The target, a DUF552 domain-containing protein from a Candidatus Aenigmatarchaeota archaeon: MALRDFLPRKKEEVGEEEIKVIDEERVKEEEKIKIKIEKLVKSEDVDKIIRFARQMVVIVKTQELQKKDFGYMQTLIEKLKRNCKQNKIDIVGTQDGYLILAPSFVEIARE

The starting binder, a 113-residue nanobody: DVQLVESGGGLVQPGGSLRLSCAASESIANFFGMAWYRQGPGEQRELVAVIVGLRNTNYADSVKGRFTISRDNAKNMVYLLMSNLRPEDTAVYYCNRGDKLPWGQGTQVTVSS

A model of the two together, with the target as the first chain:
Amino acid sequence: MALRDFLPRKKEEVGEEEIKVIDEERVKEEEKIKIKIEKLVKSEDVDKIIRFARQMVVIVKTQELQKKDFGYMQTLIEKLKRNCKQNKIDIVGTQDGYLILAPSFVEIARE
Amino acid sequence: DVQLVESGGGLVQPGGSLRLSCAASESIANFFGMAWYRQGPGEQRELVAVIVGLRNTNYADSVKGRFTISRDNAKNMVYLLMSNLRPEDTAVYYCNRGDKLPWGQGTQVTVSS
């Protein structure tokens, strides 16, 4: 495969650096970290959120249940916390009422 | 498990103010949300106010604009500031997470002239 002519940074020197630049650009696109926004409204949402949170950062909205069924919201959050522990997913609540879930390769910095 | 002790209730005139306190036996920093409920004579317990995190609050329509929920995680305390009290606010007030935690004894608020 003659891929040298397709390197995105053509003004750089030919060879390994140009190939590296193309590879880095492709790797960057393939390695992009997704952030998914989900709602926590029903039990099925817990399973879906955990499935995503194994591979990407998930931000969870809890606002729909807060007024409608606060007890049920707490039940679902406890289920979510247990599943996070079992799957080595980090979970933290924000001061504004969101949950942030991070897979094992993402660290949620705390200060 | 976790014990919740409500206090600060009492007899107050209409238009008056009270501040309720809820002391928890364990750290509440791990509790995502806390709430105040109330139960009037012959009534079911109803949700009055919720706080999720520190700043995300919601209120029953009947108390909106008059009551303010807050929490102090360092002191393991949840508060309900009640202003412009009305006779229909007369109830036993409870704090809880709204799930399987045992209910405390509550604190009586009586609004009467």

The site had two parts. Target helices supplied Gln66, Lys67, Phe70, Gln74, Thr75, Ile77 and Glu78, while a strand-loop-strand segment from Gly93 to Leu99 presented Gln95 and Asp96 in its loop. Numbering runs sequentially along each chain and follows no antibody scheme, and every mutation is in the binder. All structures and outcomes here were computed, not measured.

Trial 1 changed Val50 to Leu, Asn56 to Phe and Arg97 to Ser. In CDR2, Val50 had rested on target Phe70, and Asn56 had hydrogen-bonded to target Gln66 while touching Asp96 and Gly97. In CDR3, Arg97 had contacted target Gln74 and formed a salt bridge with Glu78. My guess from the prediction is that these mutations greatly weakened binding. No reliable complex emerged, possibly because polar contacts were removed from two loops at once.

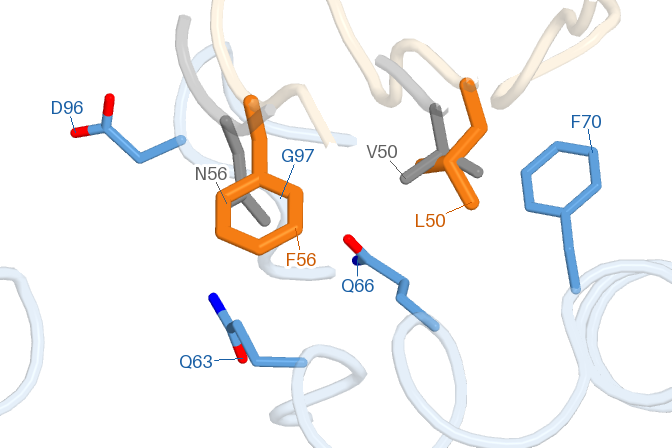
Asn56 to Phe and Val50 to Leu near target Gln66 and Phe70, with old side chains gray, new ones orange and target residues blue. Here and below, any dashes link polar atoms that lie close in one sampled model; the description keeps to bonds found in a majority of the models.

Trial 2, again from the starting design, changed Gly53 to Ser, Leu54 to Phe and Asn56 to Arg. Gly53 had grazed target Thr94 and Gln95, Leu54 had paired backbone to backbone with Gln95, and Asn56 had bonded to Gln66. The model output was severely impaired binding. The binder could not be placed with confidence, and I suspect the larger side chains crowded CDR2.

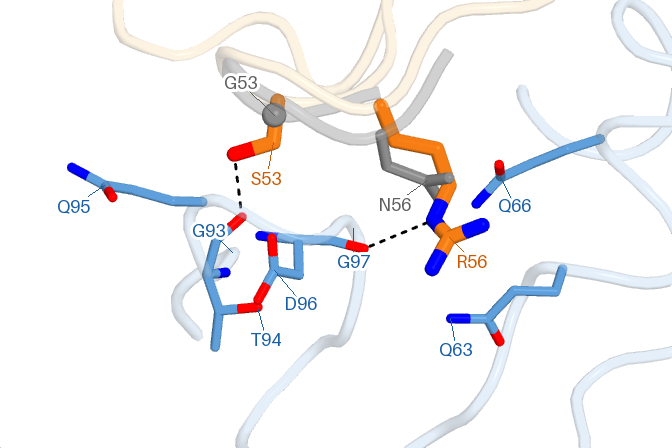
Asn56 to Arg and Gly53 to Ser, with target Gln66, Thr94 and Gln95.

Trial 3 changed Asn56 to Ser, Tyr59 to Phe and Arg97 to His. Asn56 had bonded to target Gln66, the framework residue Tyr59 had brushed target Lys67, and Arg97 had reached target Gln74 and Glu78. Put simply, this binder was predicted to stick more tightly, and it became the current lead, with all three mutations carried forward.

Ser56 kept the hydrogen bond to target Gln66 with a smaller side chain, Phe59 made no lasting contact, and His97 lay against target Gln74 without the salt bridge. Elsewhere, binder Val50 and Lys100 gained packing with target Gln66 and Gln74 respectively, and binder Leu54 added a backbone hydrogen bond to target Gln95. Binder Phe32 lost touch with target Thr62, while binder Gly33 and Arg55 each gave up a hydrogen bond. Smaller side chains may have let the loops settle differently, but no single mutation could take the credit.

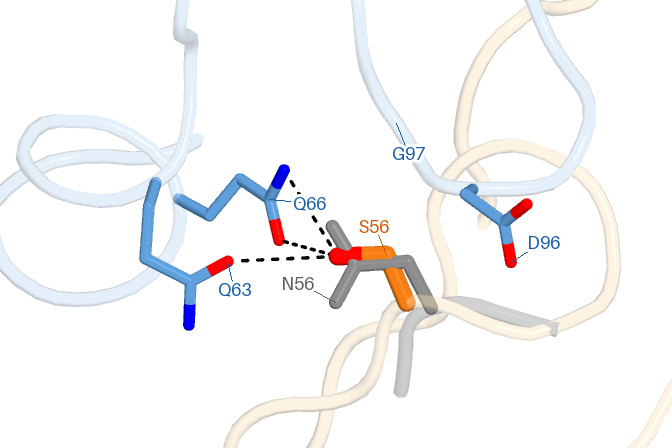
Asn56 to Ser, with target Gln66, Asp96 and Gly97.

Trial 4 changed Ser56 to Phe, Asn58 to Lys and Gly98 to Ala. Ser56 and Asn58 had both hydrogen-bonded to target Gln66, with Asn58 also touching Lys67, and Gly98 had skimmed target Phe70, Gly71 and Gln74. Compared with the current lead, the set was predicted to reduce affinity sharply. There was no dependable structure to inspect, but phenylalanine cannot replace serine's hydrogen bond, and Lys58 may have been repelled by target Lys67.

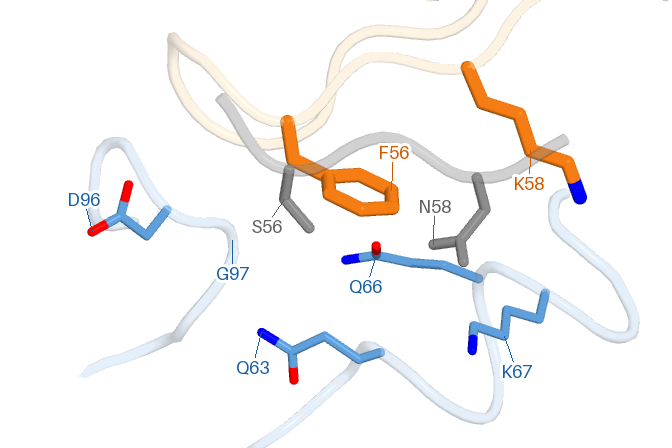
Ser56 to Phe and Asn58 to Lys, with target Gln66 and Lys67.

Trial 5 changed Gly53 to Glu, Leu54 to Gly and Gly98 to Ala. Both glycines had made only glancing contact, whereas Leu54 had held target Gln95 through packing and backbone hydrogen bonds. Carrying these mutations, the binder was heavily impaired in predicted binding relative to the current lead. Its position on the target was unresolved. Glycine allows backbone angles that other residues resist, so moving it along the loop could have distorted the turn.

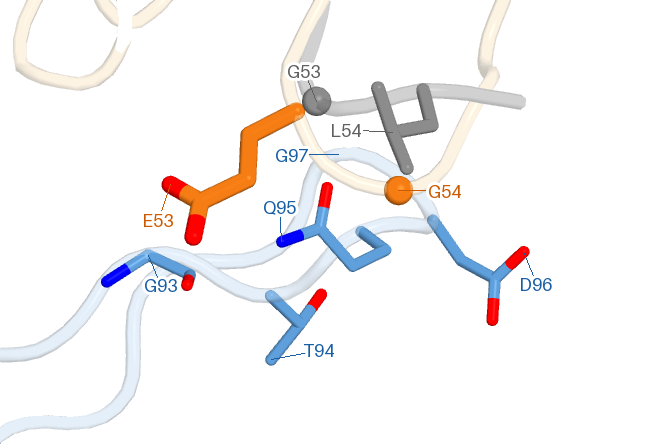
Gly53 to Glu and Leu54 to Gly, laid onto the earlier design's pose beside target Thr94, Gln95 and Asp96.

Trial 6 changed Phe32 to Met, Val52 to Leu and Ser56 to Tyr. Phe32, in CDR1, had nestled among target Ile77, Gly93, Gly97, Tyr98 and Leu99. Val52 had touched target Gln66 and Gly97, and Ser56 had bonded to Gln66. If tested, this variant would be expected to come out far behind the current lead. It had no convincing binding mode. Flexible methionine may have filled that largely hydrophobic patch less well than a flat ring, though the added bulk in CDR2 was equally suspect.

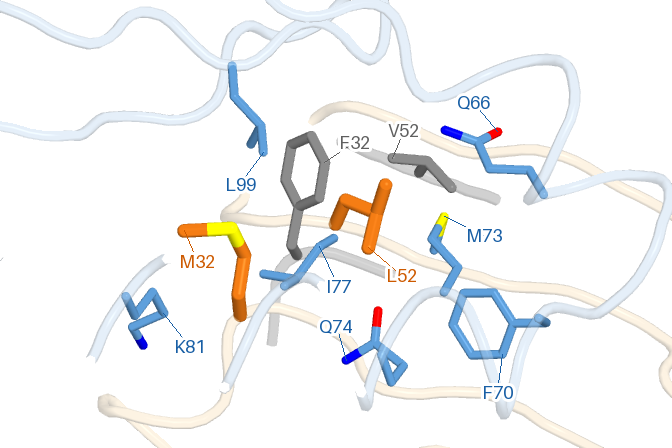
Phe32 to Met and Val52 to Leu, with target Gln66, Phe70, Ile77 and Leu99.

Trial 7 changed Val52 to Leu, Leu54 to Phe and Ser56 to Lys. Between them, these CDR2 residues had contacted target Gln66, Gln95 and Gly97. Going by the model, my guess is that binding became much weaker. The new contacts could not be read, but Val52 and Ser56 had both sat against target Gln66, where there may have been little room for longer side chains.

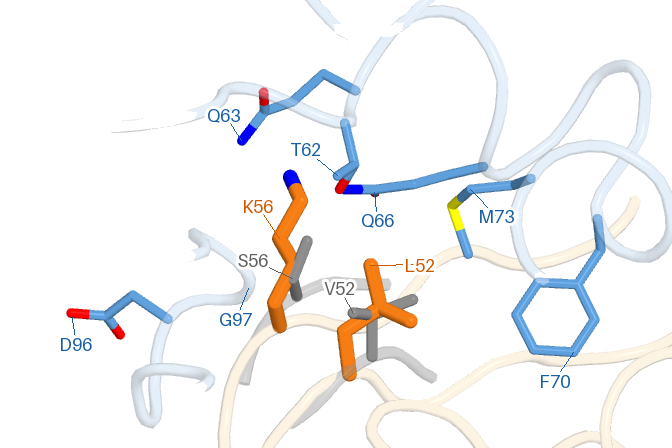
Val52 to Leu and Ser56 to Lys, with target Gln66, Asp96 and Gly97.

Trial 8 changed Val52 to Tyr, His97 back to Arg and Lys100 to Arg. Val52 had lain against target Gln66 and Gly97. His97 and Lys100 had both leaned on target Gln74, and Lys100 had also hydrogen-bonded to target Thr75. The model returned greatly impaired binding, with no trustworthy placement. Since Arg97 had been compatible with the starting interface, I would suspect the bulky Tyr52 first, although it was not tried alone.

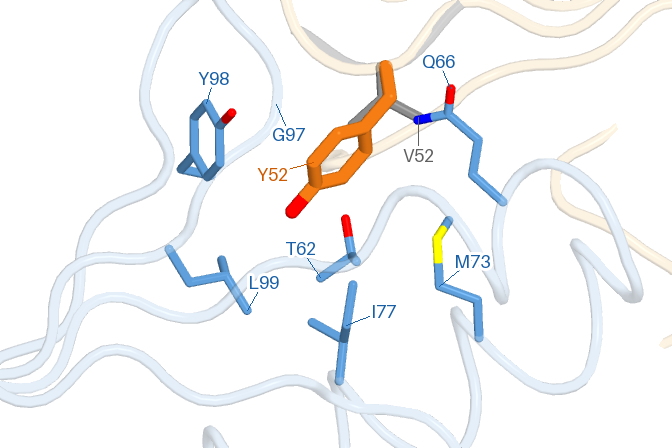
Val52 to Tyr, with target Gln66, Met73 and Gly97.

Trial 9 changed Phe32 to Leu, Val52 to Ala and Arg55 to Gly. Phe32 had covered the patch around target Ile77, and Val52 had met target Gln66 and Gly97. Arg55 had paired with the backbone of target Gln95 and formed a salt bridge with Asp96. In short, the binder was predicted to stick far less tightly. It found no clear seat on the target, plausibly because trimming these side chains removed both packing surface and a charge pair.

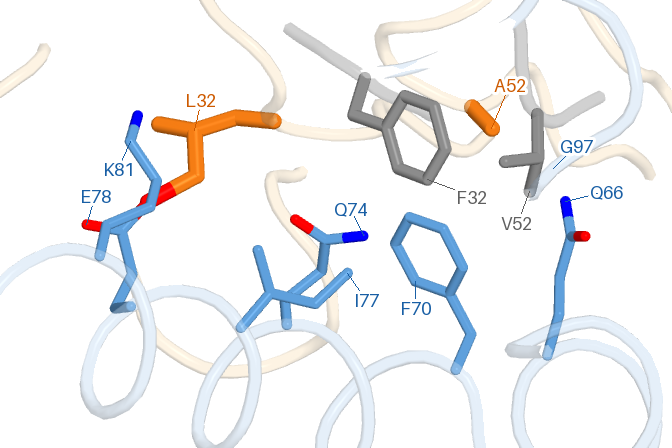
Phe32 to Leu and Val52 to Ala, with target Gln66, Ile77 and Gly97.

Trial 10 changed Leu54 to Ile, Arg55 to Phe and Lys100 to Asn. Leu54 and Arg55 had held the target's Gln95 and Asp96 loop, while Lys100 had engaged target Gln74 and Thr75. Against the current lead, these mutations were predicted to reduce affinity by a wide margin. Ile54 and Phe55 still packed against target Gln95 and paired with its backbone, but the salt bridge and the extra hydrogen bond from position 54 were gone. Asn100 only grazed target Gln74. Backbone pairing apparently could not make up for the missing polar contacts.

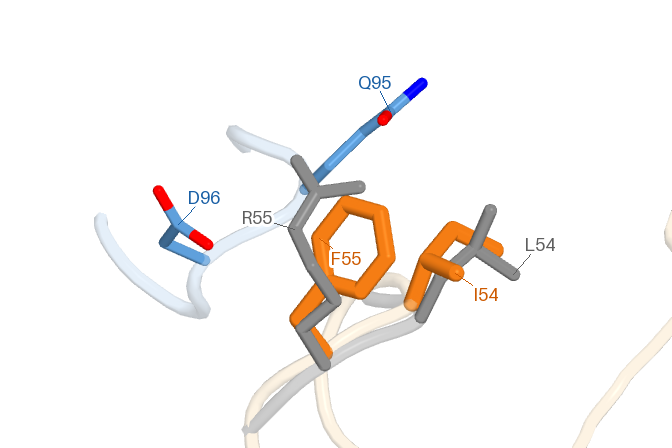
Arg55 to Phe and Leu54 to Ile, with target Gln95 and Asp96.

Trial 11 changed Met34 to Gly, Arg55 to Tyr and Gly98 to Ala. Met34 and Gly98 had lightly touched target Phe70, and Arg55 had gripped target Gln95 and Asp96. With these mutations, computed binding fell far below that of the current lead. Gly34 and Ala98 stayed peripheral, and Tyr55 kept neither the backbone pairing nor the salt bridge. Binder His97 traded its packing on target Gln74 for a backbone hydrogen bond, binder Asp99 gained a salt bridge to target Lys81, and binder Lys100 lost its bond to target Thr75. The gains seemingly did not offset the looser hold on the target loop.

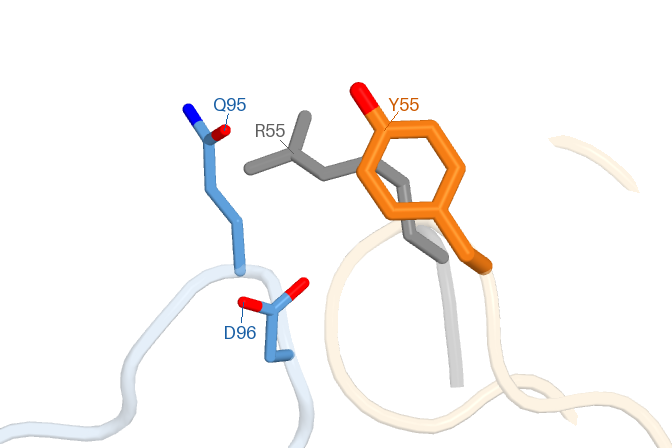
Arg55 to Tyr, with target Gln95 and Asp96.

Trial 12 changed Gly53 to Arg, Leu54 to Ser and Asn58 to Ser. Gly53 and Leu54 had sat by target Gln95, and Asn58 had contacted target Gln66 and Lys67. In a test, this variant would be expected to trail the current lead badly. Its docking was uncertain. Arginine may not have fitted the turn, and Ser58 may have been too short to reach target Gln66.

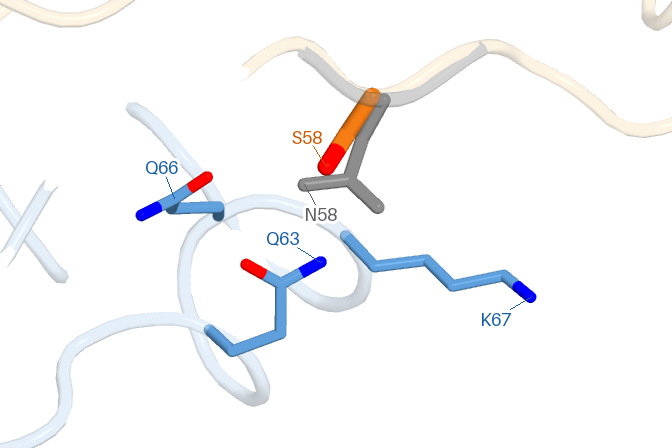
Asn58 to Ser, laid onto the earlier design's pose beside target Gln63, Gln66 and Lys67.

Trial 13 changed Phe32 to Trp, Met34 to Trp and Leu54 to Phe. Phe32 had lain between target Ile77 and the strands, Met34 had brushed target Phe70, and Leu54 had held target Gln95. My reading of the prediction is that binding strengthened. This design became the current lead, and all three mutations were carried forward.

Trp32 kept the old ring's contacts, reached target Thr62 and hydrogen-bonded to the backbone of target Thr94. Trp34 still only brushed target Phe70, and Phe54 reproduced leucine's contacts. Binder Arg55 and Ser56 gained packing against target Asp96, and binder His97 added a hydrogen bond to target Gln74. Trp32 offered the most visible explanation, since indole provides both a broader surface and an NH donor, but its effect was never isolated.

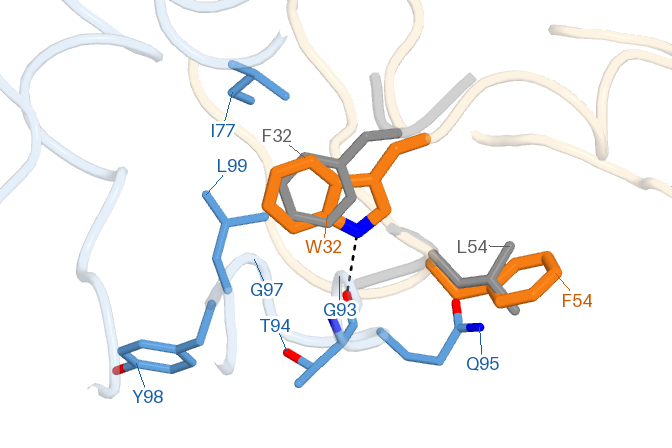
Phe32 to Trp and Leu54 to Phe, with target Ile77, Thr94, Gln95 and Leu99.

Trial 14 changed Gly33 to Arg, Phe54 to Tyr and Ser56 to Val. Gly33 had just reached target Phe70, Phe54 had held target Gln95, and Ser56 had bonded to target Gln66 while touching Asp96. The calculation gave strongly impaired binding and no credible complex. Valine lacks serine's hydroxyl, and Arg33 may have needed more room than was available beside binder Trp32.

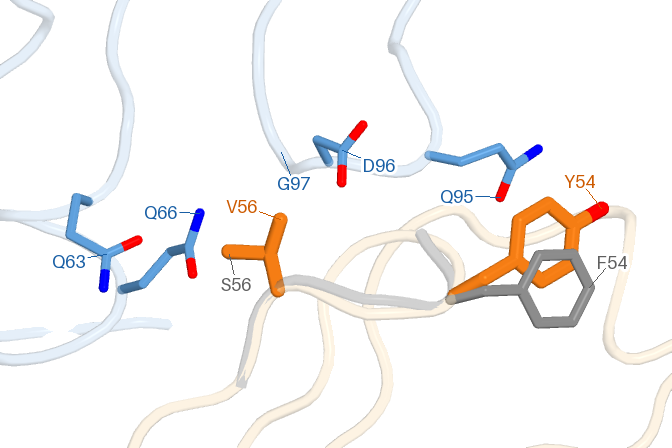
Ser56 to Val and Phe54 to Tyr, laid onto the earlier design's pose beside target Gln66, Gln95 and Asp96.

Trial 15 changed Val50 to Trp, Arg55 to Asn and Lys100 to Phe. Val50 had rested on target Phe70, Arg55 had paired its charge with target Asp96, and Lys100 had bonded to target Thr75. Put simply, the modelled binder stuck much less tightly. Trp50 stayed on target Phe70 and bonded to the backbone of target Gln66. Asn55 kept the backbone pairing but offered target Asp96 only a neutral hydrogen bond, and Phe100 lay on target Gln74 and Glu78 without bonding to Thr75. Binder Val52, Ser56 and His97 all lost some packing, suggesting that the new contacts came at the expense of the surrounding fit.

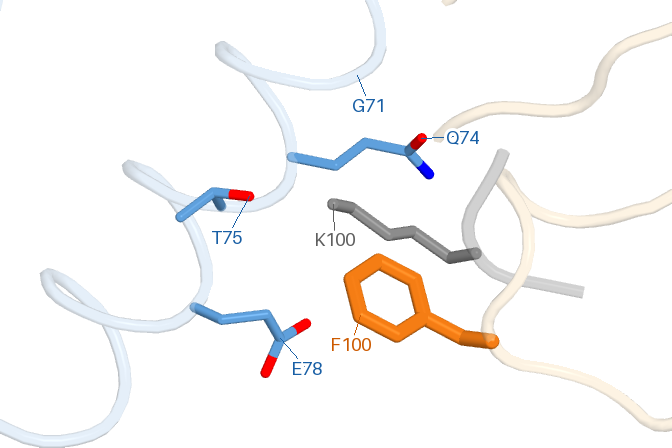
Lys100 to Phe, with target Gln74, Thr75 and Glu78.

Trial 16 changed Trp32 to Ile, Val50 to Leu and Gly53 to Ser. Trp32 had filled the patch by target Ile77 and bonded to Thr94, Val50 had touched target Phe70, and Gly53 had skimmed target Thr94 and Gln95. Compared with the current lead, the set was predicted to reduce affinity greatly. No well-defined complex resulted. Isoleucine has neither indole's area nor its donor, which probably mattered, though the other two mutations had also appeared in poorly performing variants.

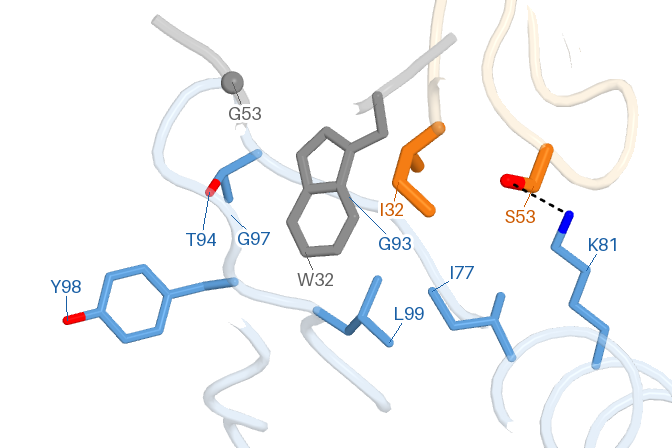
Trp32 to Ile and Gly53 to Ser, with target Ile77, Thr94 and Leu99.

The best design overall came from trial 13, and its interface was predicted with moderate confidence. It differed from the start by Phe32 to Trp, Met34 to Trp, Leu54 to Phe, Asn56 to Ser, Tyr59 to Phe and Arg97 to His.

Its sequence: DVQLVESGGGLVQPGGSLRLSCAASESIANFWGWAWYRQGPGEQRELVAVIVGFRSTNFADSVKGRFTISRDNAKNMVYLLMSNLRPEDTAVYYCNHGDKLPWGQGTQVTVSS

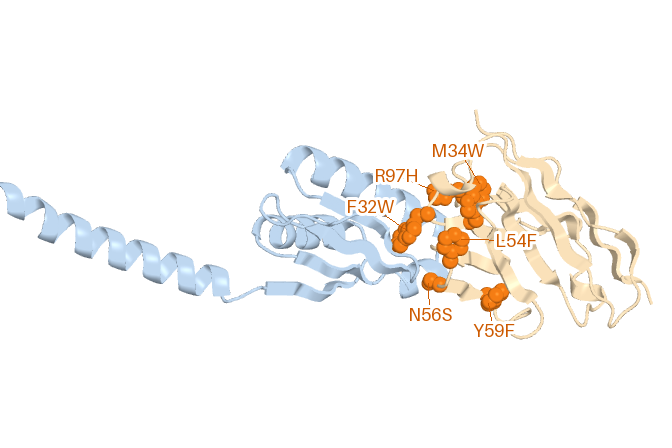
The whole final complex, with the target pale blue, the binder pale orange and side chains that differ from the start as orange spheres.

Because mutations always came in groups, the preferences at each position are inferences. The predictions favored a large aromatic at binder position 32, with tryptophan covering the patch around target Ile77 and Leu99 and bonding to Thr94. In CDR2 they favored compact valines at 50 and 52, glycine at 53, and leucine or phenylalanine at 54, with the backbone paired to target Gln95. The preferred polar contacts were binder Arg55 with target Asp96, a small Ser56 and Asn58 with target Gln66, and His97 and Lys100 along the target helix at Gln74 and Thr75. Binder Trp34 and Phe59 made little direct contact. The predictions disfavored variants that put an aliphatic side chain at 32, resized either valine, placed a bulky or nonpolar residue at 56, removed the charge at 55, or replaced the binder's glycines at 33, 53 or 98.